# An antibody Fv against 8-oxo-dGTP diphosphatase

The target was a bacterial 8-oxo-dGTP diphosphatase, an enzyme that hydrolyses an oxidized nucleotide before it can enter DNA. The site comprised helical segments and adjoining loops near its C-terminal end. All structures and binding effects were computed rather than measured.

Target sequence: MIAVTAAVILHDGKVLIAQRALDKKLAGKWEFPGGKIEPGETPEACLIREIQEELGVIIEVERFFTETEYHYDTESIKLLAYIARWIDGDFQLAAHSQIQWVTPSELVGYDFAPADVPIVKKLFLTPFPISIKKPSNH

Starting Fv: VH: EVTLKESGPALVKPTQTLTLTCTFSGFSFDTDAVWLGWIRQPPGKALEWLANISGDDKKYYNPSLKNRLTISKDTSKNQVVLTMTNMDPVDTATYYCARPPQRDEHVWGQGTMVTVSS VL: DIQMTQSPSSLSASVGDRVTITCLASEDISFLLAWYQQKPGKAPKLLIYAADNLESGVPSRFSGSGSGTDYTLTISSLQPEDFATYYCQQFNIRSSTFGGGTKVEIK

The predicted pose of the binder on its target:
């Protein structure tokens, strides 16, 4: 089972979602950005590193949100989702075709990768706002 | 308290255009977080979704009826308006305004009966 | 367009019976399913949203289950006020489809 992280990045009452690039598995599906945890890496450190690499921004990981398991035909993943905030930098996409800032109610209109659906469901059910702080100066 | 109330003609002749108004209160309809929709029910038959609109003016329609439907809002009057062209007797139904099936946001109006006949 | 096949279209039951109603979606709808109860002359009443979440004020004898394409509404012990027509709804903000309904009648 492969341990993977996902960042639920909050800004101004919205969450960030990212569309997978056309040359990847599950092309065109939406996801919460993140990546595979490397040996010796905490999930939080993984998220900070992956978001910097994929999106070019700096985040602060605030807290654990949820975990879920998903069983693909060839592998199983354990997805660890964390609430995070955008604190610095401008978005520059290195791994995704696009990003969107959406409200929890808008999430249900996007075609998510199957492993991310439980995160979408928890956001849909959680009284909004989940954890609101003033956005950092940008 | 959130409320929705439908209004419009009780009788429409075939080929005419139906205009229905949903008057809402108890919430602001000015963001993409808030949605309203229209659903109809012919007498003794199943519910059929017609259209949705957001406070940010995003609009979605039932594909089988898309060419006949227009949804719009007038936030100055707290209203959402549905128009349906080329009415036919099979369009005879109770028309409901409703919010999405979500916790604490779900509300239906009482409905308004529209009969289409000569 | 997503099709919702609801079954049975009608059933007869007695007070105290366990009642099960199913909805099959033509494609994966994840958790985006709601259940409604409707009595004659009234607007539908939401019972269950997000497949298995009980709406506030709805009795605990109602429960929802399922995932993917297969969804079920269960009434664990039918009460006199539960004789009604039940509908499922696939929902997202971009589209919605209702099932054909299940009329629950007194045996």
């Amino acid at each position: 089972m492969i341990a993977v992280t996902a960042a639920v990045i909050l800004h101004d009452g919205k969450v960030l979602i990212a569309q997978r690039a056309l040359d990847k598995k599950l092309a065109g599906k939406w996801e919460f950005p993140g990546g595979k945890i490397e040996p010796g890496e905490t999930p939080e450190a993984c998220l900070i590193r992956e978001i910097q690499e994929e999106l070019g921004v700096i985040i602060e990981v605030e807290r654990f949100f949820t975990e879920t398991e998903y069983h693909y035909d060839t592998e199983s993943i354990k997805l660890l989702a964390y609430i995070a905030r955008w604190i610095d930098g401008d978005f520059q996409l290195a791994a995704h075709s696009q990003i969107q800032w959406v409200t929890p109610s808008e999430l249900v209109g996007y075609d998510f990768a199957p492993a991310d659906v439980p995160i979408v469901k928890k956001l849909f059910l959680t009284p909004f706002p989940i954890s609101i702080k003033k956005p950092s100066n940008h | 308290e959130v409320t929705l109330k439908e209004s419009g003609p009780a009788l429409v002749k075939p080929t005419q255009t139906l205009t229905l108004t949903c008057t809402f209160s108890g919430f602001s309809f000015d963001t993409d977080a808030v949605w309203l929709g229209w659903i109809r029910q012919p007498p003794g038959k199943a519910l059929e979704w017609l259209a949705n609109i957001s406070g940010d003016d995003k609009k979605y329609y039932n594909p089988s009826l898309k060419n006949r439907l227009t949804i719009s809002k007038d936030t100055s009057k707290n209203q959402v308006v549905l128009t349906m062209t080329n009415m036919d007797p099979v369009d005879t139904a109770t028309y409901y305004c409703a919010r999405p099936p979500q916790r604490d946001e779900h509300v239906w109006g009482q409905g308004t009966m529209v009969t289409v006949s000569s | 367009d997503i099709q919702m096949t609801q079954s049975p279209s009608s059933l007869s039951a007695s007070v105290g019976d366990r009642v099960t109603i199913t909805c099959l979606a033509s494609e994966d709808i994840s958790f985006l399913l709601a259940w409604y109860q409707q009595k004659p002359g009234k607007a539908p009443k939401l019972l269950i949203y997000a497949a298995d979440n009980l709406e506030s004020g709805v009795p605990s004898r109602f429960s929802g289950s399922g995932s993917g394409t297969d969804y079920t509404l269960t009434i664990s012990s039918l009460q006199p006020e539960d004789f009604a027509t039940y509908y499922c709804q696939q929902f997202n903000i971009r589209s919605s489809t209702f099932g054909g309904g299940t009329k629950v009648e007194i045996k």

Residues are numbered sequentially along each chain. Binder residues are marked heavy or light, and all others belong to the target. Each variant was compared with the parent sequence, the best design up to that point, and replaced it only if predicted to bind better.

## The light-chain loops and heavy CDR1

The first variant carried lysine in place of light Ile93, which lay against Glu106, and leucine in place of light Arg94, which hydrogen-bonded to the Gly109 backbone. Within the binder, these changes decreased predicted affinity. No reliable pose emerged, but leucine's side chain cannot donate that hydrogen bond, a possible cost.

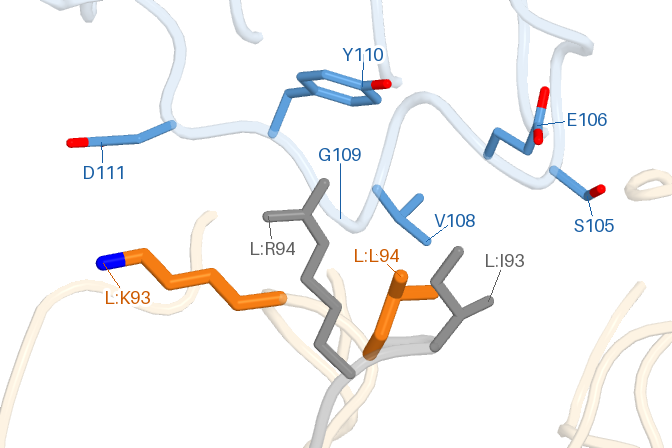
Light Lys93 and Leu94, overlaid on the parent's pose near Glu106 and Gly109, with old side chains gray, new ones orange and target residues blue. Each close-up shows one of several predicted models, with close polar atoms joined by dashes; only those that persist from model to model count as bonds in the text.

Next came tryptophan in place of both light Phe31, which nestled among Val117, Val120, Lys121 and Phe124, and light Ala50, which touched Phe124 and made a backbone hydrogen bond to Lys121. With these introduced, the model showed far looser binding. The Fv could not be placed with confidence; two indole rings may have been too bulky for this helical face.

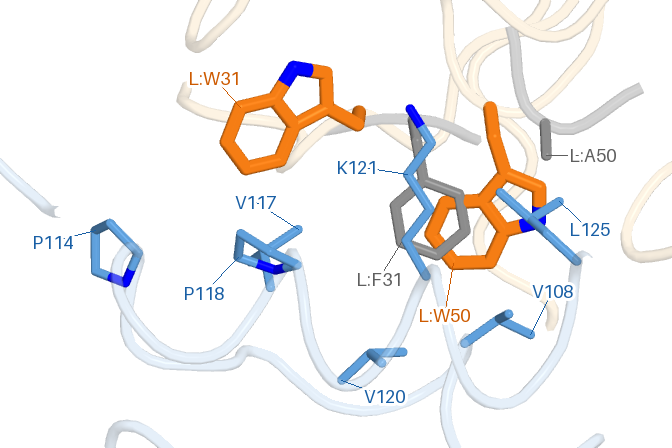
Light Trp31 and Trp50 near Val117, Val120, Lys121 and Leu125.

Valine in place of heavy Ala33, which grazed Thr103 and Ser105, was paired with serine in place of light Ile93, the neighbour of Glu106. Afterwards, the binder was predicted to hold the target far more loosely than the parent sequence did. Its pose was uncertain, though serine's smaller nonpolar surface may have contributed.

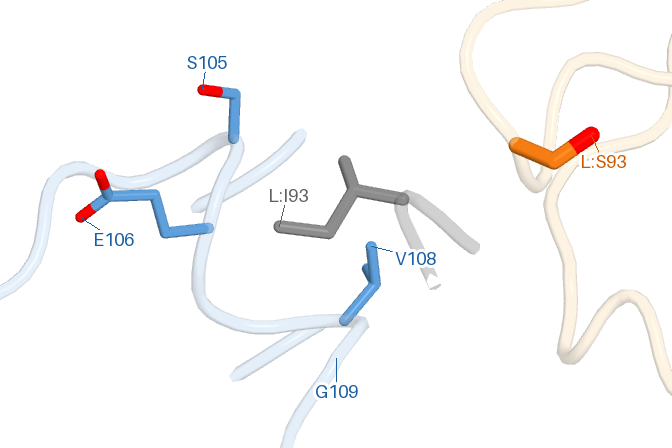
Light Ser93 near Ser105, Glu106 and Val108.

## Around Phe124, Lys121 and Leu125

Another variant put arginine in place of heavy Gln102, which rested on Ser105 and Phe124, and isoleucine in place of light Ser30, which just reached Val117. According to the structural model, the pair increased binding, and both were carried forward. Heavy Arg102 touched Phe124 and hydrogen-bonded to its backbone, while light Ile30 packed against Val117. Elsewhere, heavy Ala33 met Phe128 and heavy Asp32 lost its salt bridge to Lys14. Either substitution could have helped: arginine suits exposed carbonyls near a helix end, and isoleucine suits a nonpolar neighbour.

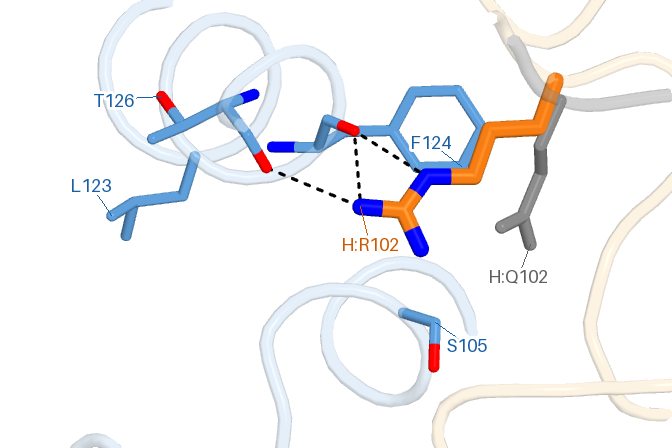
Heavy Arg102 near Ser105 and Phe124.

Tryptophan in place of light Asp52, the salt-bridge partner of Lys121, came with arginine in place of light Ile93, beside Glu106. In the prediction, this seemed to hurt binding badly. No dependable pose resulted, but removing the charge opposite Lys121 was a plausible cause.

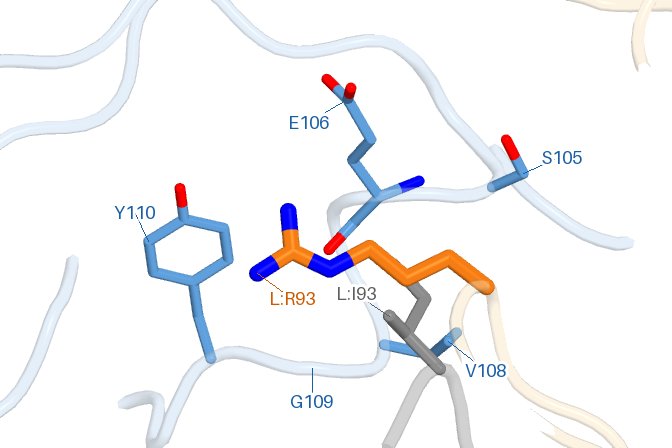
Light Arg93 near Ser105, Glu106 and Val108.

Heavy Arg103 touched Leu125 and hydrogen-bonded to its backbone, and light Ile30 lay against Val117. With lysine in place of the former and valine in place of the latter, predicted binding suffered. Valine still reached Val117, but lysine found no lasting contact, suggesting that the lost hold on Leu125 mattered.

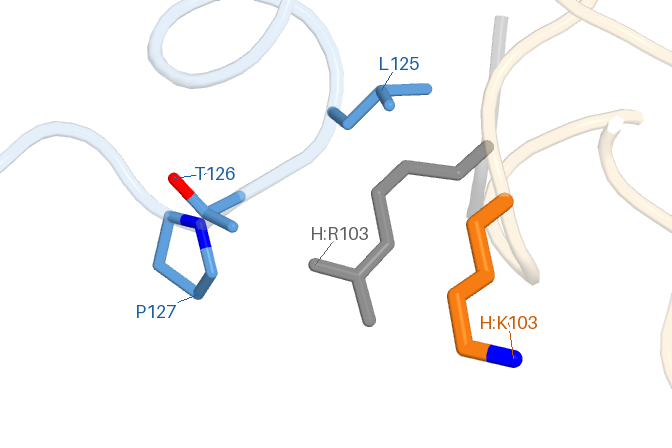
Heavy Lys103 near Leu125, Thr126 and Pro127.

## The surface from Thr103 to Val108

Glycine was put in place of heavy Ala33, which touched Phe128, and isoleucine in place of light Leu32, which touched Val108. These changes sharply decreased the binder's computed affinity. Glycine made a backbone hydrogen bond to Ser105, and isoleucine reached Val108 and Phe124. Heavy Asp32 regained its bridge to Lys14 but stopped packing against Thr103. These contacts did not explain so large a loss.

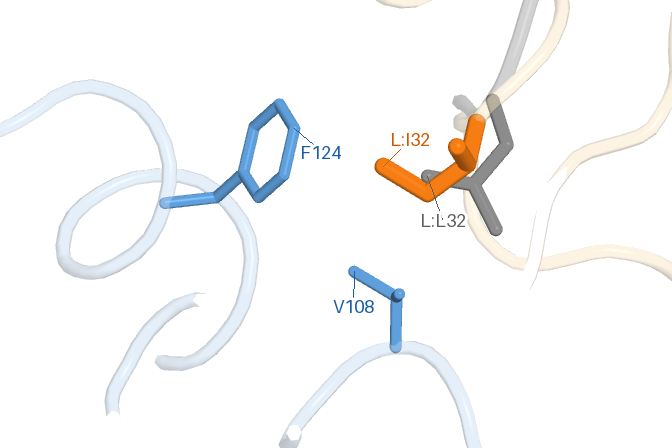
Light Ile32 with Val108 and Phe124.

Isoleucine in place of light Leu32, beside Val108, recurred with leucine in place of heavy Asp32, which hydrogen-bonded to Thr103 and, through backbone, to Ser105, close to the like-charged Glu106. Introducing both gave far looser modelled binding, with no trustworthy pose. Losing a polar partner for Thr103 may have outweighed any relief of repulsion.

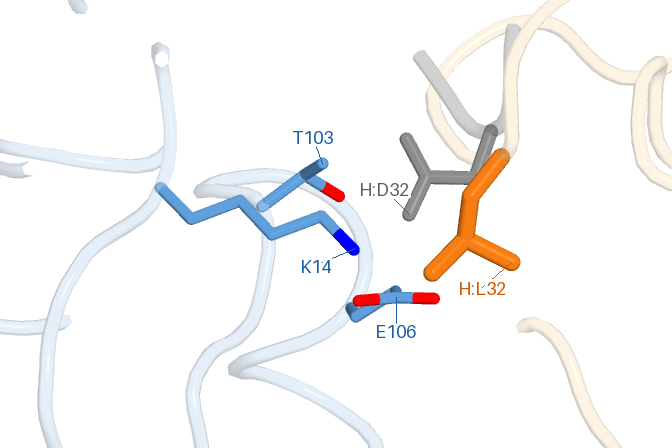
Heavy Leu32, overlaid on the parent's pose near Lys14, Thr103 and Glu106.

Valine in place of light Leu32 and glycine in place of light Asn92 shortened two neighbours of Val108, the second only a glancing one. After this, the binder was expected to hold on about as tightly as the parent sequence, which was retained. Valine kept the Val108 contact and glycine made no steady one, so the asparagine probably contributed little.

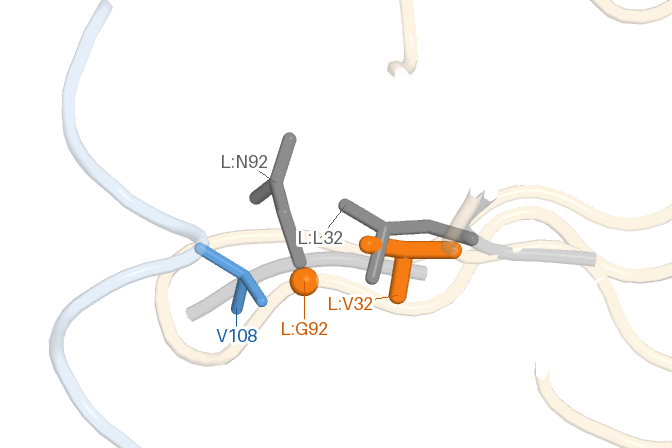
Light Val32 and Gly92 with Val108.

## Heavy CDR3 and the surrounding loops

Asparagine in place of heavy Lys58, which formed a salt bridge with Glu106, accompanied tryptophan in place of heavy Arg103, the partner of Leu125. According to the model, binding was essentially unaffected, and neither was kept. The bridge and the backbone hydrogen bond disappeared, while tryptophan spread over Leu125, Thr126 and Pro127. Broader packing may have offset the polar losses.

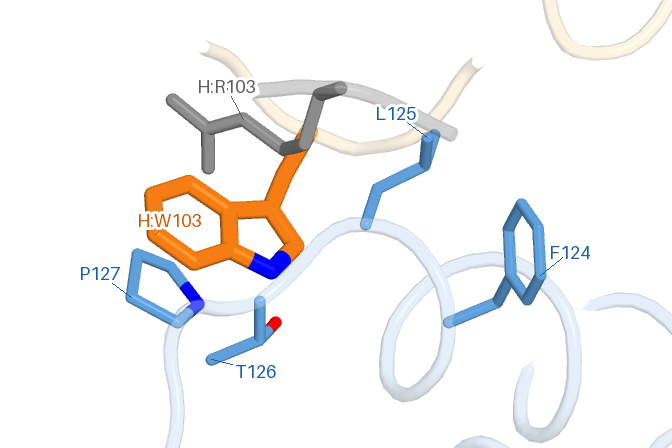
Heavy Trp103 with Leu125, Thr126 and Pro127.

Lysine in place of heavy Arg102, which bonded to the Phe124 backbone, was combined with tyrosine in place of light Phe31, which sat among Val108, Val117, Val120, Lys121 and Phe124. The combination seemed to hurt predicted binding severely and left the pose unresolved. A hydroxyl may have been costly to bury in that nonpolar patch, or lysine may have been a poor substitute for arginine's hydrogen bonding.

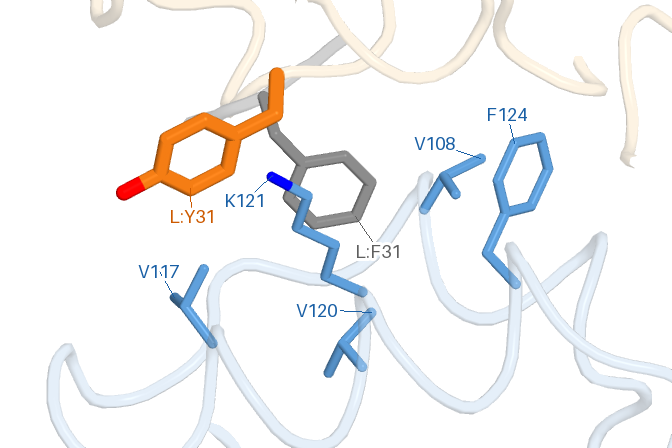
Light Tyr31 with Val108, Val117, Val120, Lys121 and Phe124.

Threonine in place of heavy Ser28 and alanine in place of heavy Asp104 altered two residues without persistent target contacts. On this pair, computed binding improved, and both entered the parent sequence. Neither new residue engaged the target, although light Ala50 gained contact with Leu125 and light Ile93 with Ser105. Those gains had also appeared without benefit in the heavy Trp103 variant, so an indirect effect, perhaps on loop shape, remained a conjecture.

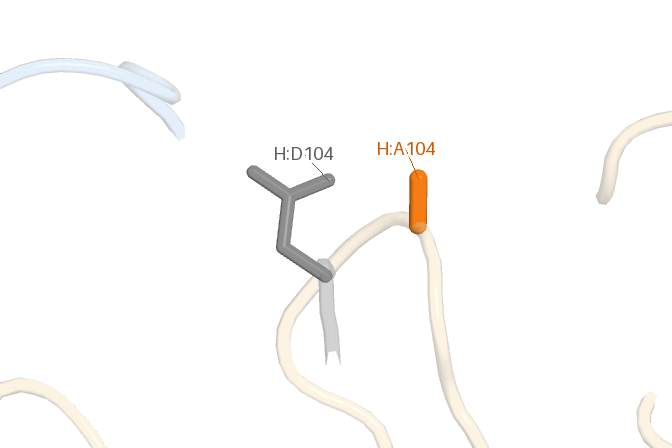
Heavy Ala104, with no target residue close enough to draw.

Histidine was tried in place of heavy Arg102, by then hydrogen-bonded to both Ser105 and the Phe124 backbone, with isoleucine in place of light Leu32, which touched Val108 and Phe124. The changes greatly decreased predicted affinity. Isoleucine preserved its contacts, whereas histidine touched Phe124 but made neither hydrogen bond. The shorter side chain probably lacked the reach to bridge the two helical segments.

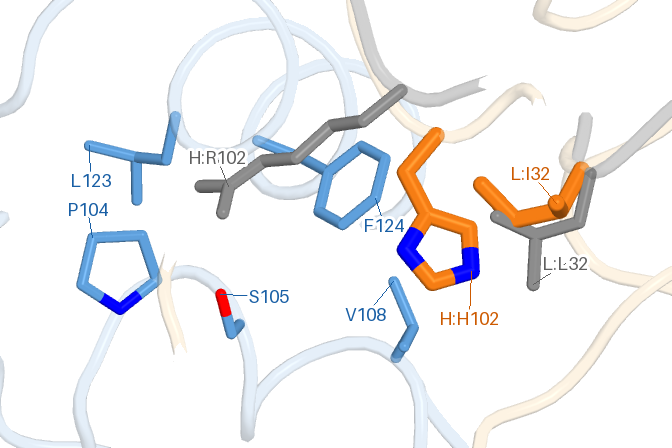
Heavy His102 and light Ile32 near Ser105, Val108 and Phe124.

## Light CDR1, CDR2 and their surroundings

Threonine in place of light Ile30 came with glutamine in place of light Glu55; neither old residue steadily touched the target in this parent. Introducing them gave looser predicted binding. Threonine only brushed Val117 and glutamine stayed out of contact. A polar group may have suited Val117 less well, though the contacts offered little evidence.

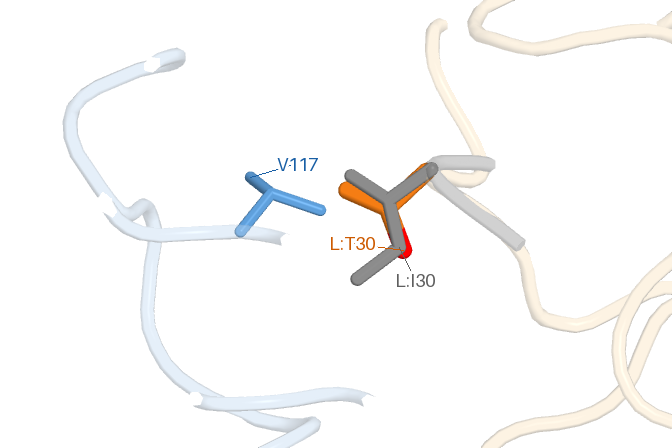
Light Thr30 with Val117.

Phenylalanine in place of light Leu32, which lay against Val108 and Phe124, was joined by lysine in place of light Asp52, which paired with Lys121. The resulting binder was predicted to hold on far more loosely than the parent sequence. Without a credible pose, crowding by the ring and repulsion from Lys121 both remained possible explanations.

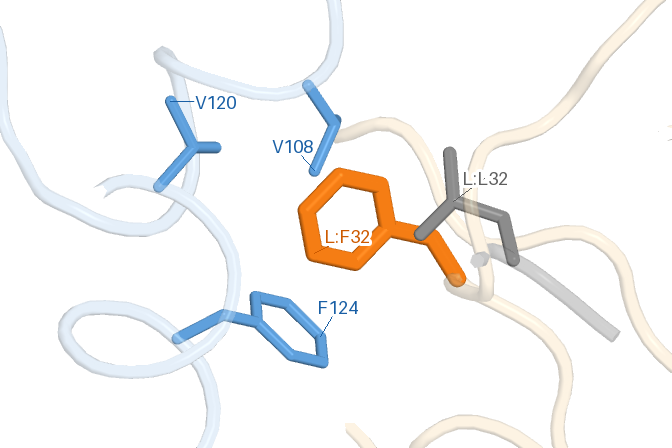
Light Phe32 near Val108, Val120 and Phe124.

Aspartate in place of light Leu32, at the same Val108 and Phe124 contact, accompanied phenylalanine in place of light Tyr49, a framework residue resting on Leu125. According to the model, these greatly decreased binding, and no settled pose was found. Burying a carboxylate against nonpolar side chains was a likely penalty, although the missing tyrosine hydroxyl could also have counted.

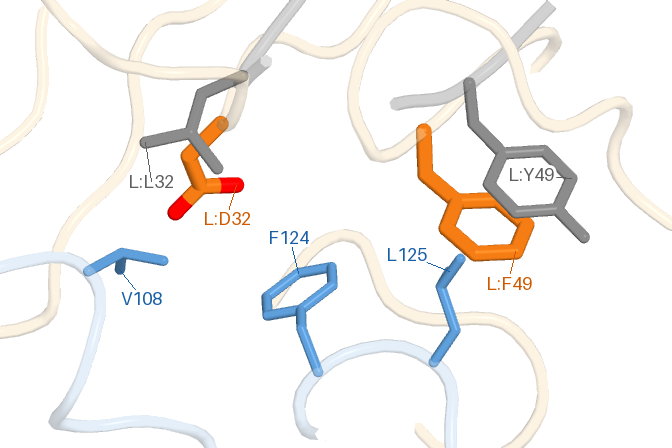
Light Asp32 and Phe49 near Val108, Phe124 and Leu125.

Aspartate in place of heavy His106 was combined with glutamine in place of light Glu55, both positions lacking stable target contacts. This seemed to help predicted binding, and both were kept. Neither new side chain engaged the target, so the contacts gave no explanation. The same glutamine had appeared in a poorer variant and could not be credited alone.

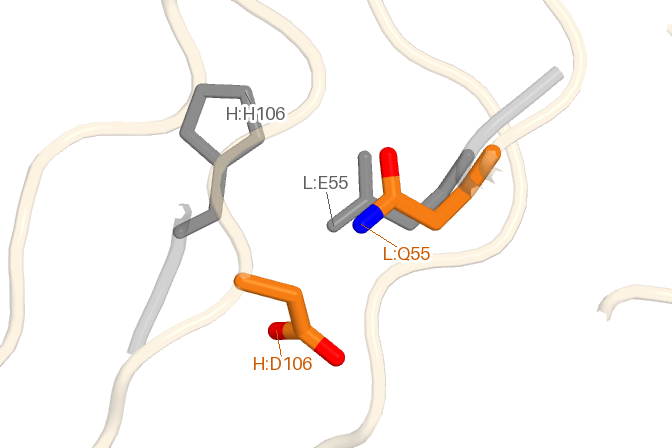
Heavy Asp106 and light Gln55, with no target residue close enough to draw.

## The interface as a whole

That variant was the best overall, with a confidently modelled interface and far better predicted binding than the starting Fv. It carried heavy Thr28, Arg102, Ala104 and Asp106, together with light Ile30 and Gln55.

Final Fv: VH: EVTLKESGPALVKPTQTLTLTCTFSGFTFDTDAVWLGWIRQPPGKALEWLANISGDDKKYYNPSLKNRLTISKDTSKNQVVLTMTNMDPVDTATYYCARPPRRAEDVWGQGTMVTVSS VL: DIQMTQSPSSLSASVGDRVTITCLASEDIIFLLAWYQQKPGKAPKLLIYAADNLQSGVPSRFSGSGSGTDYTLTISSLQPEDFATYYCQQFNIRSSTFGGGTKVEIK

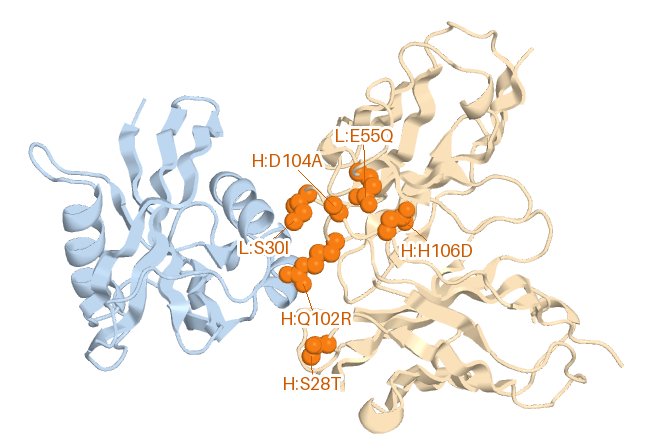
The final complex, with the target pale blue, the binder pale orange and side chains that differ from the start as orange spheres.

Because substitutions came in pairs, preferences at single positions remained inferences. The predictions favored a nonpolar core supplied by the light chain: light Phe31 among Val117, Val120, Lys121 and Phe124, light Ile30 beside Val117, and leucine or valine at light position 32 against Val108. Light Tyr49 and the small light Ala50 covered Leu125, and light Ile93 met Ser105 and Phe124.

Around that core they favored polar partners: the long hydrogen-bond donor heavy Arg102 spanning Ser105 and the Phe124 backbone, heavy Asp32 at Thr103, and acidic light Asp52 opposite Lys121. Heavy Lys58 at Glu106 and heavy Arg103 at Leu125 appeared more negotiable, and positions outside direct contact were worth varying. The predictions disfavored variants that put extra bulk or polarity into the core, shortened heavy Arg102, or removed the aspartates facing Thr103 and Lys121.